User: The target is an ArsR-type helix-turn-helix domain protein from Halobacteria, and the binder is an antibody Fv. What is the site like?

Target: MAAETAHTTPDPDEKDLEQYVDQRLFNDSMGTLADHTARKAALGDERRYAILFLLWEREEVARKELAAAIDDDSFDLSHHLGELVDVGLVARVGAPEDGDGRQTFYKITHLGCQEVDADFRNITGSDPSQ

Starting Fv: VH: QVQLQESGPGLVKPSETLSLTCTVSGFSVNILFWHWVRQAPGKGLEWLGVIFSNIIKFYNTPFTSRLTISVDTSKNQFSLKLSSVTAADTAVYYCARSVRMAFDHWGQGTLVTVSS VL: EIVLTQSPDFQSVTPKEKVTITCRASQSVGKSLHWYQQKPDQSPKLLIKHASTLESGIPSRFSGSGSGTDFTLTINSLEAEDAATYYCQQGYGTHPTFGQGTKLEIK

In silico complex, binder last:
């Protein structure tokens, strides 16, 4: 009797923990726990975060100018931009670069701004939107 | 309270390198973006370049061959070197911080004169 | 390069009057347009950020409006201490640029 008051839910080993968090913190209109954790994983690289932060600062930058700004031959810019785009923190704008002289731009998304705004508040104690 | 202060020689000979340092207090130079802006006597503001933690640098187009911006983390400073100066480089030099490209903190400015 | 053109270049104004300064961008900068005040022998001071947001500590007589290419700085009741040069600055993309400046003097 007393042992059942706290445990009326299914066994958590049956993936109820992930589903529980997903439904309590996320719903269909807010994404999923998996999407959220994928975004956090994408931000776990210092150099990839720096790209997001630059785009937060400048909103939109041409691919060629990003490449010129990074003084590191070992930096795989295309990989890092792809990771940020795949998780919805950055968007590609304009035509893909294909040799006809047009440029590809990258811009921070609303979700990307929210991530950096939250980090800025947590780290500095200041609201960046003010 | 964030404060920025420029330091360096006020007189530089033509063809030499102009070298300035900005000392940052009350905030880490490793966070956000740090800029150099100059103003020739009686003229407007000219942006020179920006650095973020030695990883990301942008230089204004006319200066790409002559300008170097660097960070010294241990001293919480960032620096400007402008090579091969001429009289046209005479200006008040400002360091500044940006948040979303608004320059919210500026140094006091230091006049650098390029003269023989 | 994004060119910012301010109007007027110079204006002599009477205290208590409303002053309007415009800034036109050669291409859209969205809301990434900021206004600065610079008094003689001083560094620039941020007044308005992101077109219309008043910086902390700036008097409420200052306001900004606009988006895209056309922006306005307004001083609703000019004070003598507002005599200065005013600059707009765009922060869109990698190379910020400044307007040429508008000098306000008191009659």
């Amino acid at each position: 009797m007393a042992a059942e008051t706290a445990h009326t839910t299914p066994d958590p080993d049956e993936k109820d923990l992930e589903q529980y968090v997903d439904q309590r913190l996320f719903n269909d209109s807010m994404g999923t726990l998996a999407d959220h954790t994928a975004r956090k994983a994408a931000l776990g690289d210092e150099r990839r975060y720096a790209i997001l932060f630059l785009l937060w600062e400048r909103e939109e930058v041409a691919r060629k100018e990003l490449a010129a700004a990074i003084d590191d031959d070992s930096f795989d810019l295309s990989h890092h931009l792809g990771e940020l785009v795949d998780v919805g923190l950055v968007a590609r704008v304009g035509a893909p670069e294909d040799g006809d002289g047009r440029q590809t731009f990258y811009k921070i998304t609303h979700l990307g701004c929210q991530e950096v705004d939250a980090d800025f508040r947590n780290i500095t104690g200041s609201d960046p939107s003010q | 309270q964030v404060q920025l202060q420029e330091s360096g020689p006020g007189l530089v000979k033509p063809s030499e390198t102009l070298s300035l340092t900005c000392t940052v207090s009350g905030f880490s130079v490793n966070i956000l973006f740090w800029h150099w802006v100059r103003q020739a006597p009686g003229k407007g503001l000219e942006w020179l370049g920006v650095i973020f933690s030695n990883i990301i640098k942008f230089y204004n187009t006319p200066f790409t061959s002559r300008l170097t911006i660097s960070v010294d983390t241990s001293k919480n400073q960032f620096s400007l070197k402008l090579s091969s100066v001429t009289a046209a480089d005479t200006a008040v030099y400002y360091c500044a911080r940006s948040v979303r490209m608004a320059f919210d903190h500026w140094g006091q400015g230091t006049l650098v004169t390029v003269s023989s | 390069e994004i060119v910012l053109t301010q109007s007027p270049d110079f204006q002599s104004v009477t205290p208590k009057e409303k002053v309007t300064i415009t800034c036109r961008a050669s291409q859209s900068v969205g809301k990434s347009l900021h206004w600065y005040q610079q008094k003689p022998d001083q560094s620039p001071k941020l007044l308005i950020k992101h077109a219309s947001t008043l910086e902390s500590g700036i008097p409420s007589r200052f306001s900004g409006s606009g988006s895209g290419t056309d922006f306005t700085l307004t001083i609703n009741s000019l004070e003598a201490e507002d005599a200065a040069t005013y600059y707009c600055q765009q922060g869109y993309g990698t190379h910020p640029t400044f307007g040429q400046g508008t000098k306000l003097e008191i009659k």

Reply: The site is mostly helical. It has a hydrophobic surface that includes A50, F53, L54, A69 and F120, and a charged, largely acidic stretch made of E57, R58, E59, E60 and E65. Target residues have no prefix, while H: and L: mark the binder's heavy and light chains, each numbered sequentially. All structures and outcomes here come from a structural model, so they are plausible predictions that no measurement has confirmed.

In the starting Fv, CDR-H1 and CDR-H2 cover the hydrophobic surface, and CDR-H3 and CDR-L3 meet the charged stretch. Each variant is built on and compared with the incumbent, the best design so far.

User: What does H:S98R do?

Reply: Predicted affinity falls sharply. In the incumbent, H:S98 of CDR-H3 hydrogen-bonds to E57. With arginine there, the Fv cannot be placed reliably on the target, so there are no new contacts to read. Arginine might seem a natural partner for glutamate, but it probably needs far more room than this position offers. The starting design stays the incumbent.

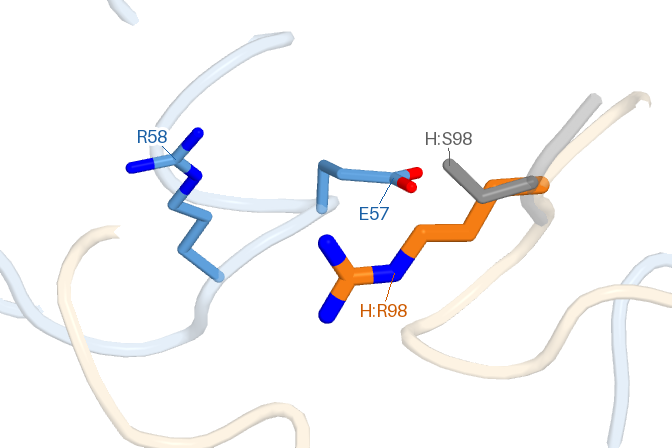
H:S98R is shown near E57 and R58, with the old side chain in gray, the new one in orange and target residues in blue. In every panel, a dashed line is a polar contact in that particular model; only those that persist from model to model count as bonds in the text.

User: How about H:I55W+H:K57Y?

Reply: Predicted affinity is essentially unchanged. In CDR-H2, H:I55 only grazes A69, I70 and D71, whereas tryptophan lies against R47, I51, I70 and F75 and forms a backbone hydrogen bond with D71. The tyrosine keeps the main-chain bond that H:K57 makes with A69 and adds contact with D71. Meanwhile, H:F58 loses touch with E65. The contacts do not explain why so much added packing brings no gain, and neither substitution is kept.

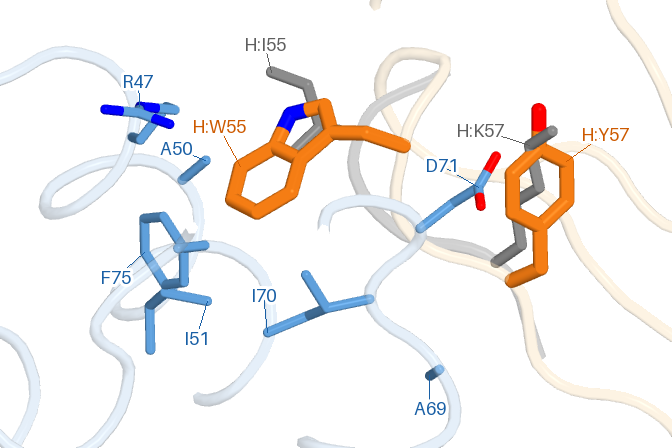
H:I55W+H:K57Y is shown with R47, I51, A69, I70, D71 and F75.

User: And L:T94D?

Reply: This variant is about as good a predicted binder as the incumbent. L:T94, in CDR-L3, hydrogen-bonds to E65 and, through its backbone, to R58. Aspartate keeps the backbone bond and still rests against E65, but trades the hydrogen bond there for two negative charges close together. That this costs so little suggests the threonine's bond to E65 is not a major support. The incumbent stands.

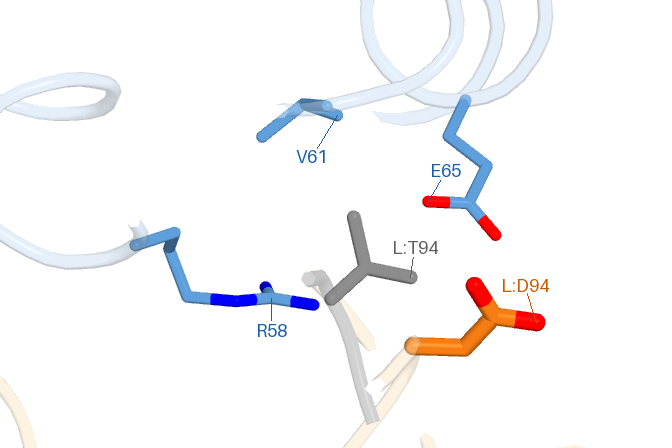
L:T94D is shown with R58, V61 and E65.

User: What happens with H:I55N+L:G93E?

Reply: It is a poorer predicted binder. Both original residues only brush the target, H:I55 around A69 to D71 and L:G93 at R58 and E60, and the variant gives no trustworthy complex. Asparagine removes hydrophobic surface from CDR-H2, while glutamate puts bulk and negative charge near E60. Either could be responsible, and both are dropped.

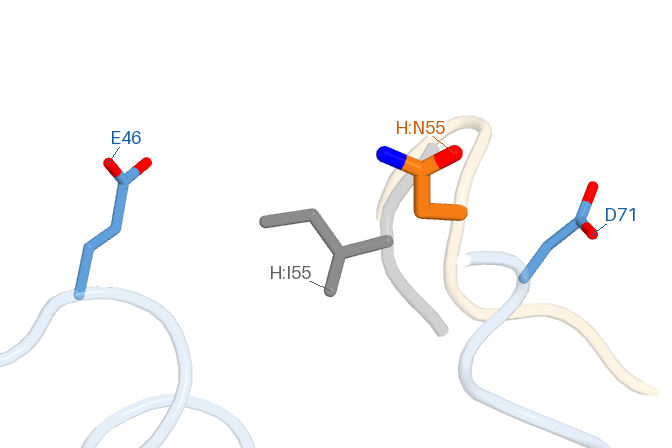
H:I55N is shown with E46 and D71.

User: What about H:F58L?

Reply: Predicted affinity rises a great deal. The phenylalanine in CDR-H2 spans L54, R58, V61, E65 and A69, while leucine touches just L54 and A69. Elsewhere, H:I31 now meets I123 and H:I55 settles against E46 and A50, although L:K49 no longer rests on Q130. A likely reading is that the smaller side chain keeps the useful hydrophobic contacts and lets the heavy-chain loops seat more closely. This variant becomes the incumbent.

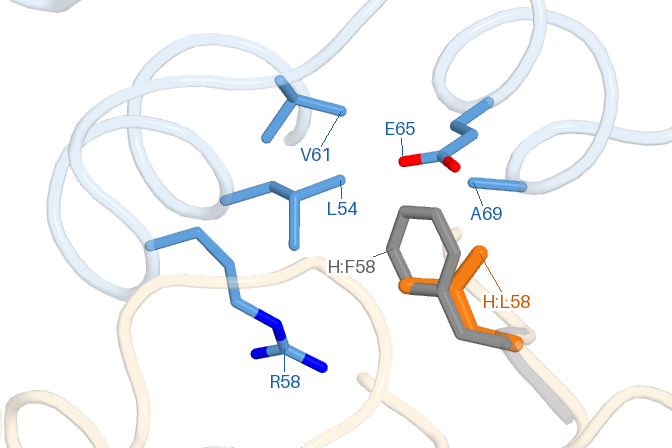
H:F58L is shown with L54, R58, V61, E65 and A69.

User: How does L:P96L fare?

Reply: It is a far poorer predicted binder. L:P96 has only glancing contact with R58, yet with leucine no dependable binding arrangement emerges. Proline restricts the backbone, so its value may lie in shaping CDR-L3 more than in touching the target. The proline stays.

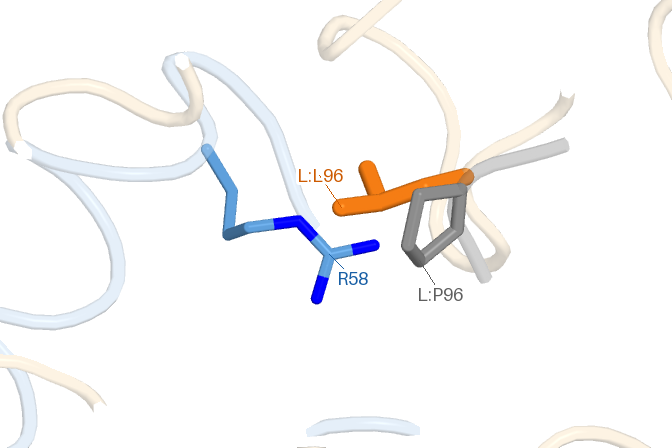
L:P96L is shown beside R58.

User: What comes of H:R100K+L:T94A?

Reply: Predicted affinity rises. In CDR-H3, H:R100 lies against W56, hydrogen-bonds to that residue's backbone, forms a salt bridge with E59 and bonds to E57 through its own backbone. Lysine keeps the W56 packing and the E57 bond but gives up the others. L:A94 preserves the threonine's backbone bond to R58 and its contact with E65, and neighbouring L:G93 gains a main-chain hydrogen bond with R58. Closer backbone pairing along CDR-L3 may outweigh the losses, but neither substitution can be credited alone. Both pass into the new incumbent.

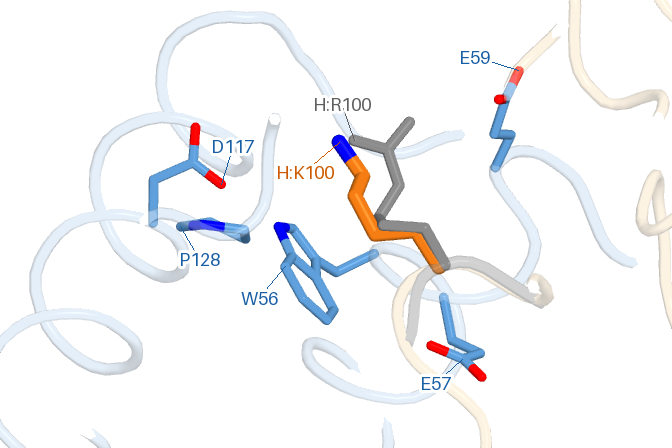
H:R100K is shown with W56, E57, E59, D117 and P128.

User: What does L:P96L do in this incumbent?

Reply: Predicted affinity again falls steeply. Here the proline has no persistent contact with the target, and leucine merely skims R58. The losses appear in the heavy chain: H:S98 loses its hydrogen bond to E57, H:I56 leaves A69, and H:V99 leaves P128. This suggests that the proline helps position the surrounding loops, including those of the other chain. The substitution is not kept.

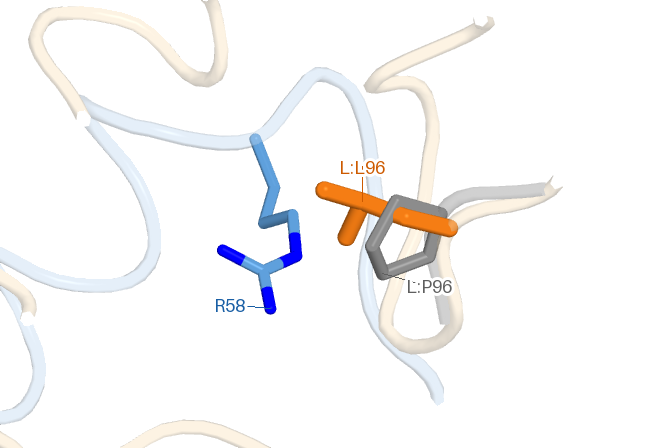
L:P96L is drawn with the target's R58.

User: And H:M101R?

Reply: The result is a much poorer predicted binder. H:M101, in CDR-H3, rests against E57 and R58 and bonds to E57 through its backbone. The arginine variant has no reliable modelled complex. A long, positive side chain could crowd this spot and repel R58, even with acidic residues nearby. The incumbent is unchanged.

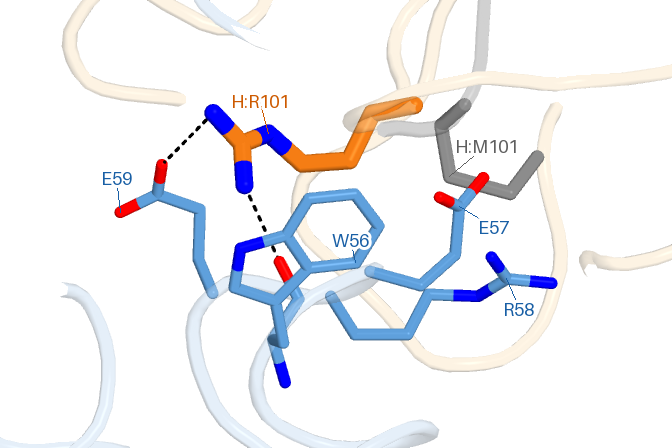
H:M101R is shown with W56, E57, R58 and E59.

User: How about H:L32R+H:M101Q?

Reply: Predicted affinity falls a long way. H:L32 in CDR-H1 normally sits against F53 and F120, and H:M101 against E57 and R58, but the variant's placement is too uncertain to interpret. Putting a charge against two aromatic rings in place of a well-fitting leucine is a plausible cause, though the glutamine may also contribute. Neither is carried forward.

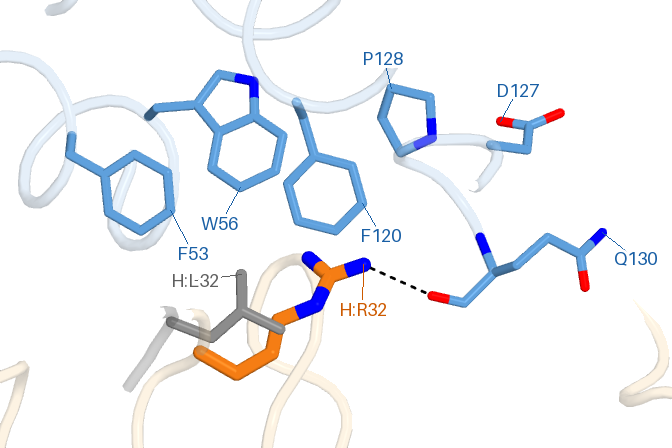
H:L32R is shown with F53, W56, F120, D127, P128 and Q130.

User: What about H:M101S?

Reply: This one is a better predicted binder. Serine keeps the backbone bond and the contact with E57 but no longer reaches R58. Around it, H:K100 gains a salt bridge with D117, L:S32 a hydrogen bond to E59, and L:G93 a main-chain bond with E60, while L:A94 loses its backbone bond to R58. Taken with the arginine result, this suggests that a small side chain lets both chains draw closer to the charged stretch. The variant takes over as incumbent.

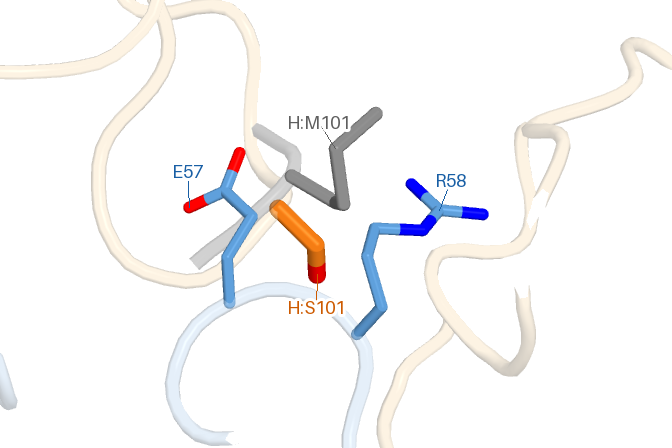
H:M101S is shown with E57 and R58.

User: What happens with H:K100R?

Reply: Predicted affinity holds about level. Arginine keeps the packing against W56 and the backbone bond to E57, but lacks the salt bridge with D117. The shared contacts therefore seem to matter more than that bridge. It is also a reason not to credit lysine alone for the gain from H:R100K+L:T94A. The incumbent keeps H:K100.

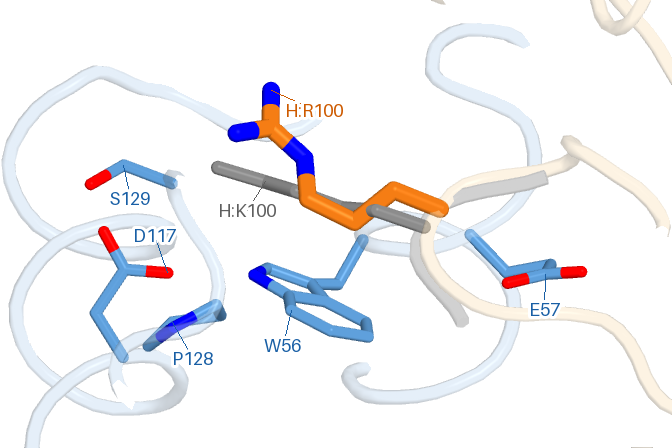
H:K100R is shown with W56, E57, D117, P128 and S129.

User: How does H:S98R fare in this background?

Reply: It is once more a far poorer predicted binder. The serine still hydrogen-bonds to E57, and arginine again leaves the Fv without a credible placement. The smaller neighbour H:S101 apparently does not make room for it, so H:S98 stays.

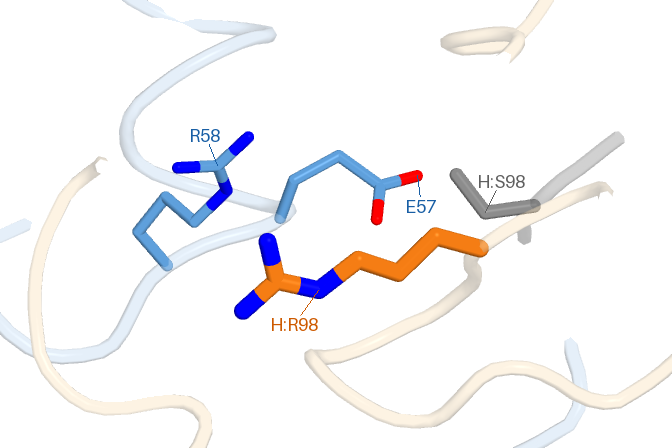
H:S98R is drawn with the target's E57 and R58.

User: What does H:I31W do?

Reply: Predicted affinity hardly moves. H:I31 in CDR-H1 touches I123, and tryptophan keeps that contact while extending to Y49 and F53. An aromatic ring suits such neighbours, and the contacts alone do not show why it brings no advantage. The isoleucine is retained.

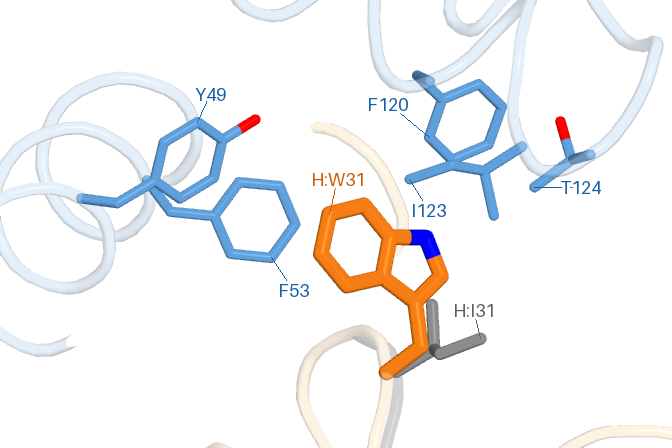
H:I31W is shown with Y49, F53, F120, I123 and T124.

User: Which design is best overall?

Reply: It is the incumbent carrying H:F58L+H:R100K+H:M101S+L:T94A, a far better predicted binder than the starting Fv, with a confidently modelled interface.

Its sequence: VH: QVQLQESGPGLVKPSETLSLTCTVSGFSVNILFWHWVRQAPGKGLEWLGVIFSNIIKLYNTPFTSRLTISVDTSKNQFSLKLSSVTAADTAVYYCARSVKSAFDHWGQGTLVTVSS VL: EIVLTQSPDFQSVTPKEKVTITCRASQSVGKSLHWYQQKPDQSPKLLIKHASTLESGIPSRFSGSGSGTDFTLTINSLEAEDAATYYCQQGYGAHPTFGQGTKLEIK

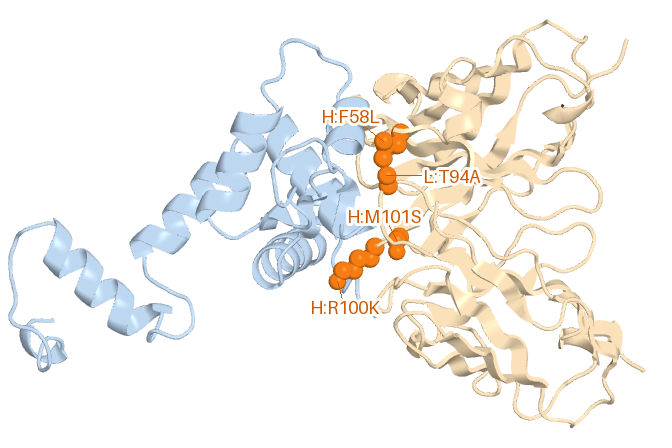
The whole final complex is shown with the target in pale blue, the binder in pale orange and the side chains that differ from the start as orange spheres.

User: So what does this target want from a binder?

Reply: The predictions favor hydrophobic side chains over the helical surface: H:L32, H:F33 and H:F52 around F53, and H:I56 and H:L58 against L54 and A69. Fit seems to count for more than size, since leucine is much preferred to phenylalanine at H:58, and variants with tryptophan at H:31 or H:55 add contacts without raising predicted affinity.

Along the charged stretch, they favor small residues and backbone hydrogen bonds. E57 is held by H:S98 and the backbones of H:K100 and H:S101, while L:G93 pairs with the main chain of R58 and E60. Either lysine or arginine serves at H:100 against W56, and L:94 accepts threonine, aspartate or alanine. L:96 is best left as proline, probably for loop shape.

They argue against arginine at H:98 or H:101, however inviting the acidic surface looks. Less certainly, because the evidence comes from paired substitutions, they also discourage a charge at H:32 or L:93 and a polar residue at H:55.